Interviewer: The target is a heme-degrading monooxygenase from Geobacillus, possibly just one domain of it.

Target sequence: MTAMYLVANEIRVKKGFASQLVKRFEERKGIEKAPGFVRLDILVNEQPNNYDEVRVCTMWETKDAFIGWTKSEAFRKAHDQRGKAPLDYVLGNQMYAYEVALTFGG

Starting nanobody, numbered sequentially rather than by an antibody scheme: QVQLQESGGGLVQAGGSLRLSCAASGYAFSLSIMGWYRQAPGKEREFVAAIYIDGSTDYADSVKGRFTISRDNAKNTVYLQMNSLKPEDTAVYYCAASNPFISEIYYWGQGTQVTVSS

Predicted complex (target, then binder):
């Protein structure tokens, strides 16, 4: 049985800007329609003094589903950087990927 | 913080070859989508090539069969092998690193000039 796959994107933003970044996710641009997409969670941690953390967690039925989404036309269109400016309040990011070993829900 | 530095540009005659390199630092390179873009004077920056997390690639129609993108995760470096160069390939070439989920989180290098003389 193939494990579910979770990809987490840890984003550090200037202190006070977490809600502004979260607001950009109110419109989902096709990821929710991707084959094998399970769930998107946007998590906020405002405990640090010098920045806010926003963690974007996506869960997929398989690793191949995630990889398939990164090859989709919707993804490639969204990642065309012509004319786009980066968000000036983003300080950096780090990505992590996991096989889901156990999950319980009810 | 991600930093990208291109190298390998220069002057070459039509029909020649160049290999561009882009060294990345301060970033989880293996989880990034890497790409090359180019901008000729007076034109918009255009897509050239991308290499995805699984190693699969994509190319603009104008460069298919002539350009090859590759990467070396051990060296945190992406390459663009450019063969059969034409004067219309003349441009500043930029390396890009993209977040797979948030298009507004991306990084550009400084650019390297490629000039193809007839």
């Amino acid at each position: 049985m193939t494990a579910m796959y979770l990809v987490a994107n840890e984003i550090r933003v200037k202190k006070g800007f977490a809600s502004q970044l979260v607001k950009r996710f109110e419109e989902r641009k096709g990821i929710e329609k991707a084959p094998g997409f399970v769930r998107l969670d946007i998590l906020v941690n405002e405990q640090p003094n010098n920045y806010d953390e926003v963690r974007v967690c996506t869960m997929w039925e398989t690793k191949d589903a995630f990889i398939g989404w990164t090859k989709s036309e919707a993804f490639r269109k969204a990642h065309d950087q012509r004319g786009k400016a980066p968000l000036d309040y983003v300080l950096g990011n780090q990505m992590y990927a996991y096989e889901v070993a156990l999950t319980f829900g009810g | 913080q991600v930093q990208l530095q291109e190298s390998g540009g220069g002057l070459v005659q039509a029909g020649g070859s160049l290999r561009l390199s882009c060294a990345a630092s301060g970033y989880a390179f293996s989880l990034s989508i890497m790409g090359w873009y180019r901008q000729a004077p007076g034109k918009e920056r255009e897509f050239v090539a991308a290499i995805y997390i699984d190693g699969s690639t994509d190319y603009a129609d104008s460069v298919k069969g002539r350009f090859t993108i590759s990467r070396d995760n051990a060296k945190n470096t992406v390459y663009l092998q450019m063969n059969s160069l034409k004067p219309e390939d003349t441009a500043v070439y930029y390396c890009a690193a993209s977040n797979p989920f948030i298009s507004e989180i991306y990084y550009w290098g400084q650019g390297t000039q490629v000039t193809v003389s007839s």

Designer: All the structures and outcomes here are predicted by a model, and none comes from an experiment.

Interviewer: What happens in the first trial, with Phe101Leu and Glu104Lys in the nanobody's CDR3?

Designer: Predicted binding is essentially unchanged. The model cannot place the nanobody reliably with or without them, so there are no contacts to interpret. The starting sequence remains the working design.

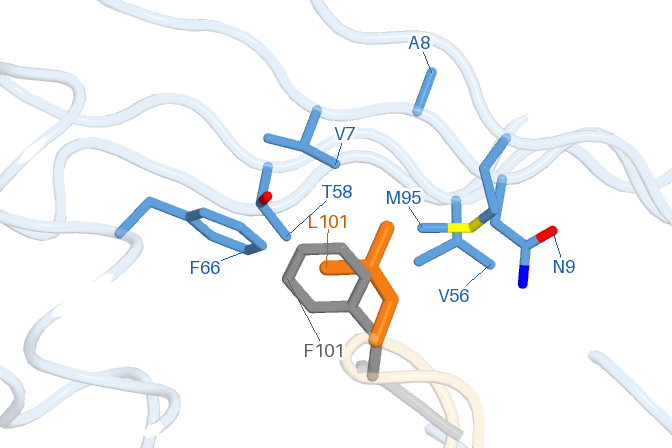
Phe101Leu near target Val7, Asn9 and Met95, with the old side chain gray, the new one orange and target residues blue. In every panel, a dashed line is a polar contact in that particular model; the discussion ignores those that don't recur across predictions.

Interviewer: And Tyr52Phe in CDR2 with Phe101Gly?

Designer: Neither a predicted gain nor a loss, so neither is kept. A pose does emerge, with Phe52 against target Thr70 and Lys71 and the Gly101 backbone hydrogen-bonding to target Trp69, but it brings no advantage.

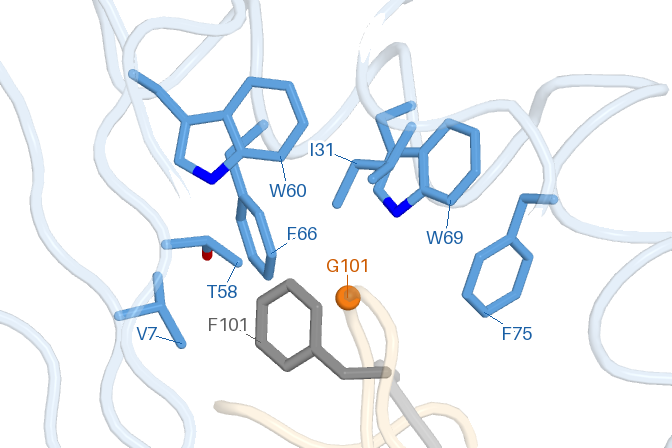
Phe101Gly near target Phe66, Trp69 and Phe75.

Interviewer: What about Tyr27Val in CDR1 with Pro100Leu in CDR3?

Designer: The nanobody is about as likely to bind as before, by the model. Its placement is still uncertain, and the working design stays.

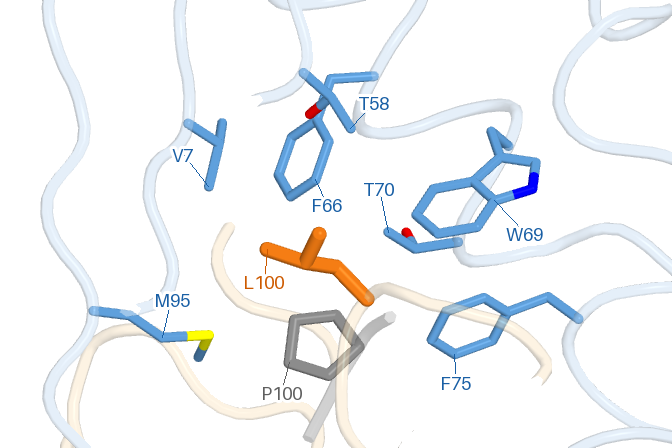
Pro100Leu near target Phe66, Thr70 and Phe75.

Interviewer: How do Asp54Gln and Asp58Tyr fare in CDR2?

Designer: They give a predicted loss and are dropped. Two negative charges go, but with no dependable pose on either side, contacts cannot explain the result.

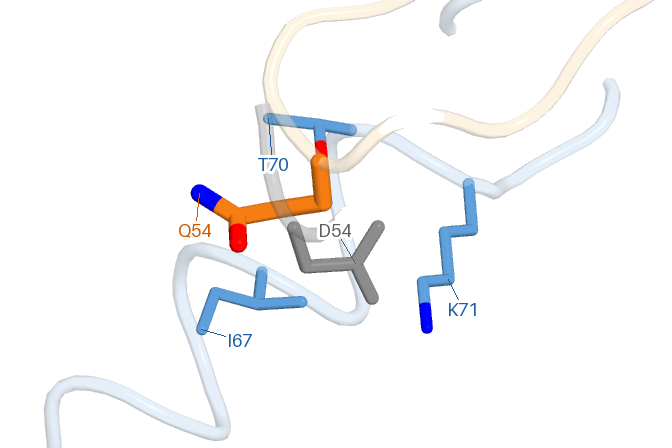
Asp54Gln near target Ile67, Thr70 and Lys71.

Interviewer: Suppose Ser32Tyr in CDR1 is paired with Phe101Leu.

Designer: That is a better predicted binder, and it becomes the working design. There is now a clear pose. Tyr32 hydrogen-bonds to target Asn93 and lies against Met95, both on a strand. Leu101 nestles among the target's Val7, Asn9, Trp69 and Met95, a mostly nonpolar spot that suits leucine. Phe101Leu brought no gain alongside Glu104Lys, so I cannot credit it alone.

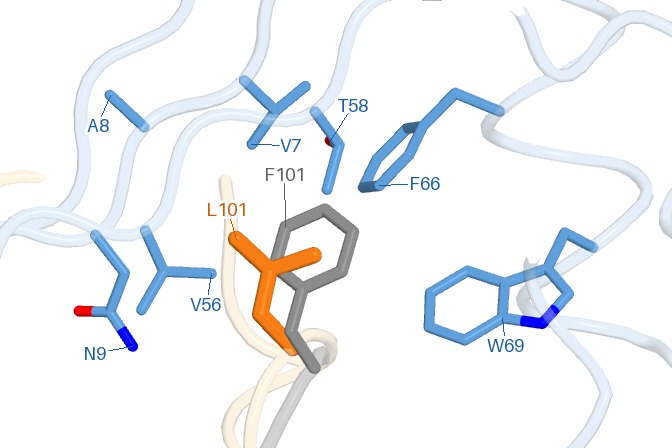
Phe101Leu near target Val7, Asn9 and Trp69.

Interviewer: From there, what do Asp58Ser and Glu104Met do?

Designer: They make binding less likely, by the model, and are discarded. Asp58 has a salt bridge to target Arg76, while Glu104 has one to target Arg24 and also touches Leu87. Neutral replacements cannot form those bridges, which may be why the pose becomes uncertain.

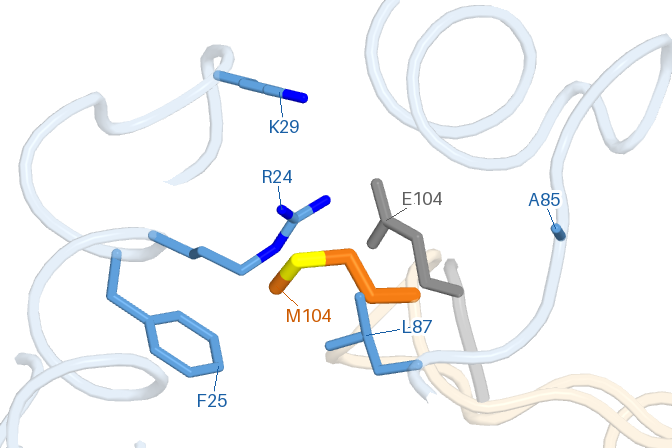
Glu104Met near target Arg24 and Leu87.

Interviewer: And Tyr32Asp with Ile53Asn in CDR2?

Designer: A predicted loss, so we keep the working design. Tyr32 rests on target Met95 and Ile53 on target Phe66. Small polar side chains probably cover those greasy surfaces poorly, and the model no longer settles on a pose.

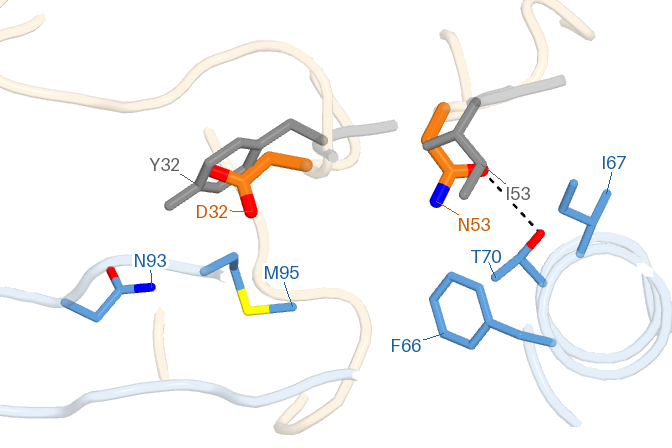
Ile53Asn and Tyr32Asp near target Phe66, Asn93 and Met95.

Interviewer: What comes of Ser98Tyr and Asn99Arg in CDR3?

Designer: A far poorer predicted binder, which is set aside. Ser98 hydrogen-bonds to target Gln81, and Asn99 to target Asn9 and, through a backbone bond, His79. The much larger replacements may not fit this polar network, and no reliable pose survives.

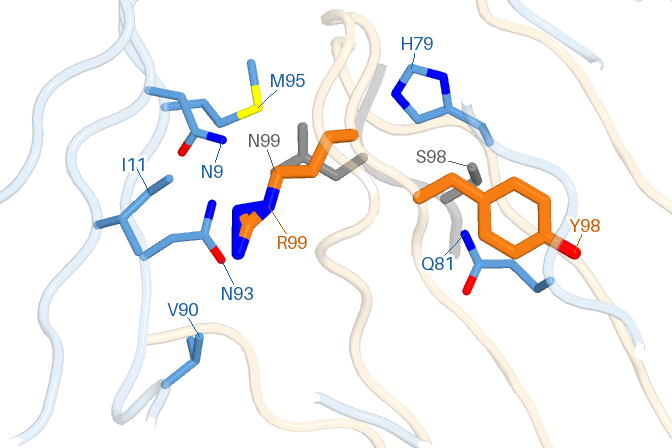
Asn99Arg and Ser98Tyr near target Asn9, His79 and Gln81.

Interviewer: How about Ile33Tyr in CDR1 and Ser56Gln in CDR2?

Designer: The model makes this variant less likely to bind, and it goes no further. Ile33 sits against Phe75 on a target helix, while Ser56 only grazes target Lys71. Both mutations add bulk, so crowding might explain why the placement turns uncertain.

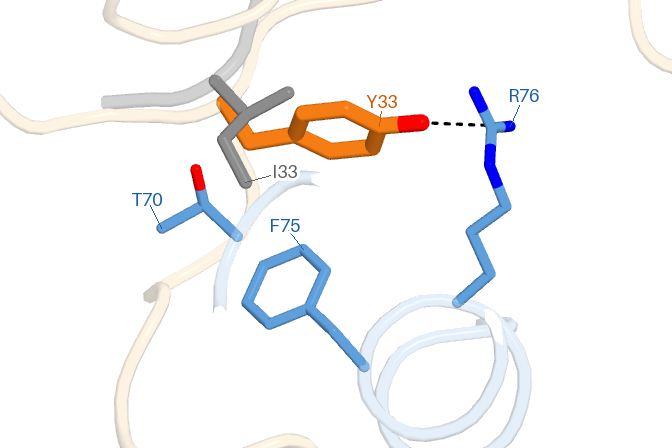
Ile33Tyr near target Thr70, Phe75 and Arg76.

Interviewer: What do Tyr27Gln and Ile53Leu bring?

Designer: A predicted gain, and both enter the working design. Tyr27 lies against target Gln94 and Tyr96. Gln27 instead touches Gln94 and Met95 and hydrogen-bonds to the Met95 backbone, a plausible use of an amide beside a strand. Leu53 keeps isoleucine's contact with target Phe66. Elsewhere, nanobody Tyr37 trades its hydrogen bond with target Gln81 for simple contact.

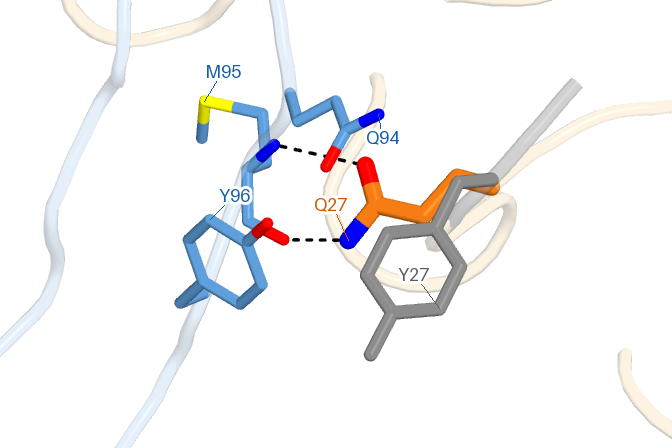
Tyr27Gln near target Gln94, Met95 and Tyr96.

Interviewer: Now Tyr32Asp together with Tyr52Phe?

Designer: That is a large predicted loss, and the pair is rejected. Tyr32's contacts with target Asn93 and Met95, and Tyr52's with target Arg76, give way to an unresolved pose. I suspect the aspartate, the more drastic change, but this trial does not separate them.

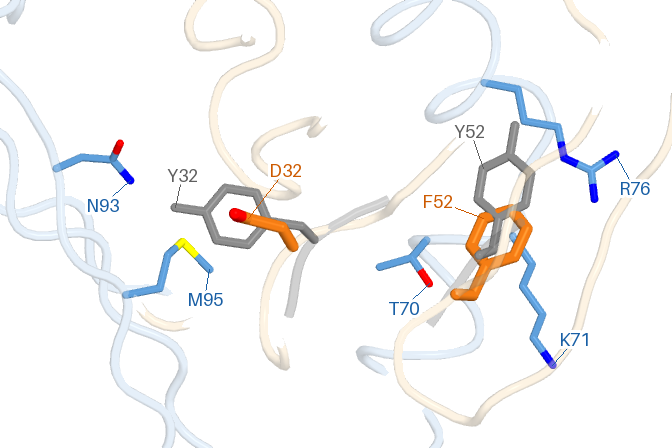
Tyr52Phe and Tyr32Asp near target Arg76, Asn93 and Met95.

Interviewer: What about Ser103Pro and Glu104Lys in CDR3?

Designer: Binding becomes much less likely, by the model, so the working design stands. Pro103 touches target Ala78 and His79 but lacks serine's hydrogen bonds to Ala78, Gln81 and Lys84. Lys104 gains a backbone bond with target Leu87, yet replaces the salt bridge to Arg24 with a positive charge beside Arg24 and Lys84. That mismatch could well be costly.

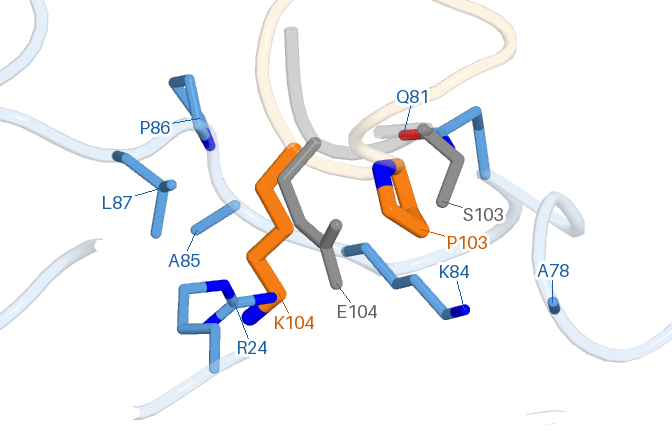
Glu104Lys and Ser103Pro near target Arg24, Ala78, Lys84 and Leu87.

Interviewer: And Leu31Met in CDR1 with Ile102Arg in CDR3?

Designer: The result is a poorer predicted binder, and it is not kept. Met31 retains leucine's contacts with target Met95 and Ala97, swapping Tyr96 for Phe66. Arg102 touches target Phe25 as isoleucine does, but brings its charge close to Arg24 and Lys29, where repulsion is likely. Nanobody Tyr37, Tyr106 and Trp108 also lose contacts with the target loop carrying Gln81 and Lys84.

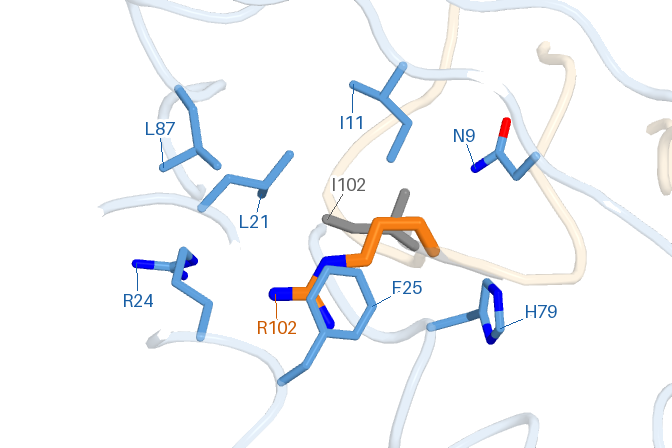
Ile102Arg near target Arg24 and Phe25.

Interviewer: How does Tyr32Asp do with Ile105Val in CDR3?

Designer: It gives a large predicted loss, and neither is adopted. Ile105 touches target Ile11 and Val90, but the variant has no trustworthy pose to show what valine does. Each pairing with Asp32 has undone the pose, which suggests that the target's Asn93 and Met95 patch prefers tyrosine.

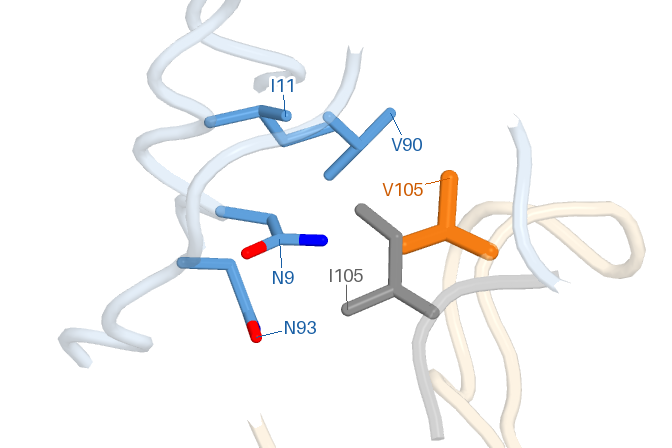
Ile105Val near target Ile11 and Val90.

Interviewer: What if Gln27Tyr is combined with Tyr106Val in CDR3?

Designer: By the model, that is less likely to bind, so Gln27 and Tyr106 stay. Tyr27 returns to target Gln94 and Tyr96 without the bond to Met95. Tyr106 spreads across the target loop at Gln81, Lys84, Ala85 and Pro86 and hydrogen-bonds to the Lys84 backbone, whereas little Val106 just brushes His79. A new salt bridge from Glu104 to target Lys29 apparently does not compensate.

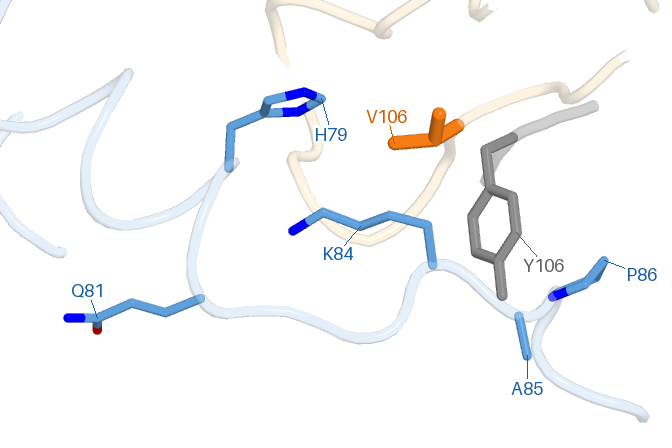
Tyr106Val near target His79, Gln81, Lys84 and Pro86.

Interviewer: And Asp54Leu with Tyr106Lys?

Designer: A much poorer predicted binder, also left behind. Asp54 touches target Ile67 and forms a salt bridge with Lys71, which leucine cannot do. Lys106 would replace the ring on the target loop with a positive charge near Lys84. Either could explain why the model loses the pose.

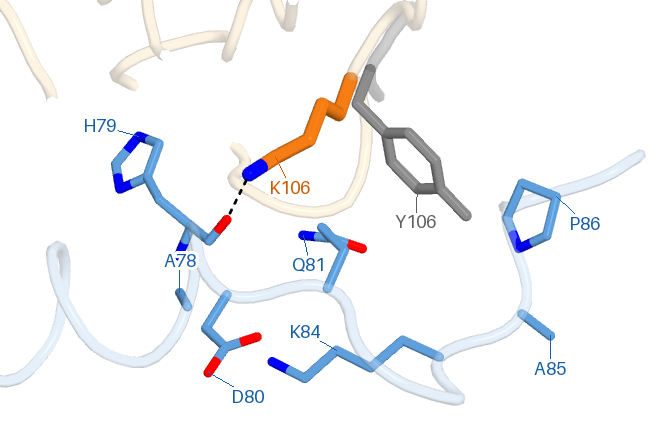
Tyr106Lys near target Gln81, Lys84 and Pro86.

Interviewer: What happens with Ser98Ile and Ser103Pro?

Designer: There is a predicted gain, and this becomes the working design. Ile98 gives up serine's hydrogen bond to target Gln81 and finds no stable partner. Pro103 keeps the His79 contact and a backbone bond to Gln81, losing the bonds to Ala78 and Lys84. Nearby, Pro100 gains a backbone bond to target Trp69, Leu101 reaches Phe66 and Ile102 reaches Asn9, though a few other contacts go. Perhaps CDR3 settles into a better shape. Proline is evidently tolerated here, which points toward Lys104 in the earlier loss.

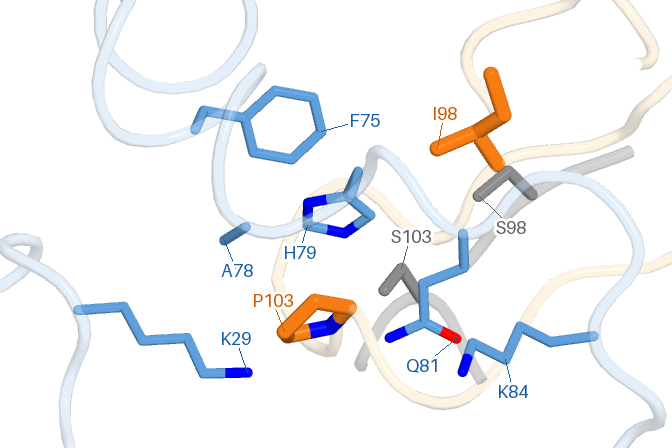
Ser103Pro and Ser98Ile near target Phe75, His79 and Gln81.

Interviewer: Then what about Leu31Lys with Pro103Ser?

Designer: The predicted loss is large, so Leu31 and Pro103 remain. Leu31 spans target Met95, Tyr96 and Ala97, while Lys31 touches only Met95. Ser103 hydrogen-bonds to target His79 and Lys84 in place of proline's bond to Gln81. Nanobody Gln1, Tyr52 and Leu53 also lose contacts. Poorer cover of the strand may matter, but so may the loss of proline's stiffness.

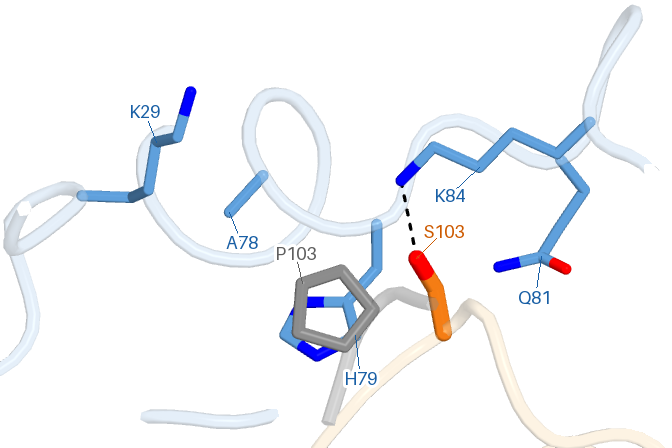
Pro103Ser near target His79, Gln81 and Lys84.

Interviewer: And Ile102Tyr with Ile105Gly?

Designer: The nanobody is far more likely to bind, by the model, and both are carried forward. Their own contacts do not explain it. Ile102 touches target Asn9, Ile11, Phe25 and Val56, but Tyr102 only Ile11. Gly105 gives up isoleucine's contacts with target Ile11 and Asn93 and only skims Gln81. Elsewhere, Asn99 gains a hydrogen bond to target Asn93, Ser56 gains one to Lys71, and Leu53 reaches Ile67, while Tyr32 and Tyr52 lose hydrogen bonds. Glycine may give CDR3 room to reseat, but that is a guess.

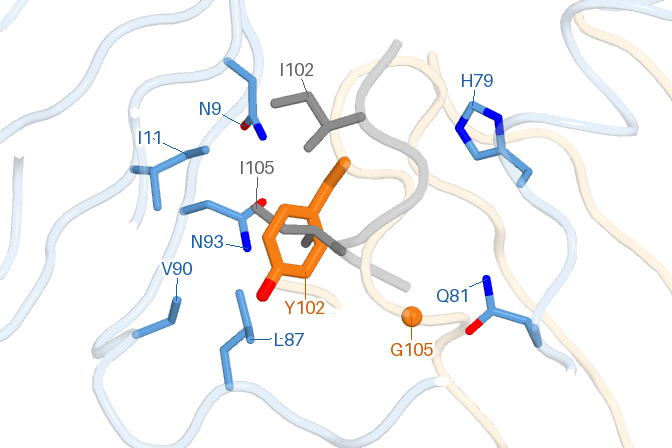
Ile102Tyr and Ile105Gly near target Ile11, Gln81 and Asn93.

Interviewer: Which design is best overall?

Designer: That last one, a far better predicted binder than the start, with a confidently modelled interface. It carries Tyr27Gln, Ser32Tyr, Ile53Leu, Ser98Ile, Phe101Leu, Ile102Tyr, Ser103Pro and Ile105Gly.

Its sequence: QVQLQESGGGLVQAGGSLRLSCAASGQAFSLYIMGWYRQAPGKEREFVAAIYLDGSTDYADSVKGRFTISRDNAKNTVYLQMNSLKPEDTAVYYCAAINPLYPEGYYWGQGTQVTVSS

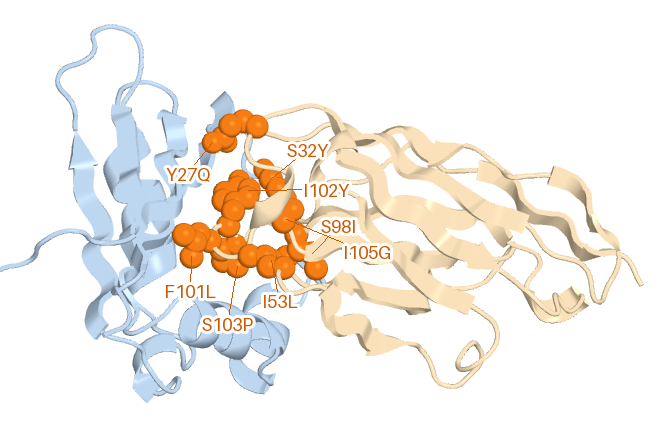
The whole final complex, with the target pale blue, the nanobody pale orange and side chains that differ from the start as orange spheres.

Interviewer: So what does this target want from a binder?

Designer: The predictions favor a CDR3 with a nonpolar center, although mutations came in pairs and single preferences are inferred. Leu101 fits between the target's strands and Trp69, Pro100 meets target Phe66, Thr70, Phe75 and Met95, and Ile98 now reaches Phe75 and His79. Asn99 supplies hydrogen bonds to target Asn9 and Asn93. Tyr102 with Gly105 is favored as a pair, and Pro103 and Tyr106 lie along target His79 and Gln81.

On the target strand around Met95, the model favors an amide at nanobody position 27, leucine at 31 and tyrosine at 32. Against the helices, it favors aliphatic side chains at 33 and 53, and acids at 54 and 104 to pair with target Lys71 and Arg24.

The predictions argue against removing those acids, putting positive charge at 102, 104 or 106 near the target's basic residues, and placing charged or small polar side chains at 31, 32 or 53. Bulkier residues at 33 or 99 and the loss of the ring at 106 also appear only in poorer predicted binders.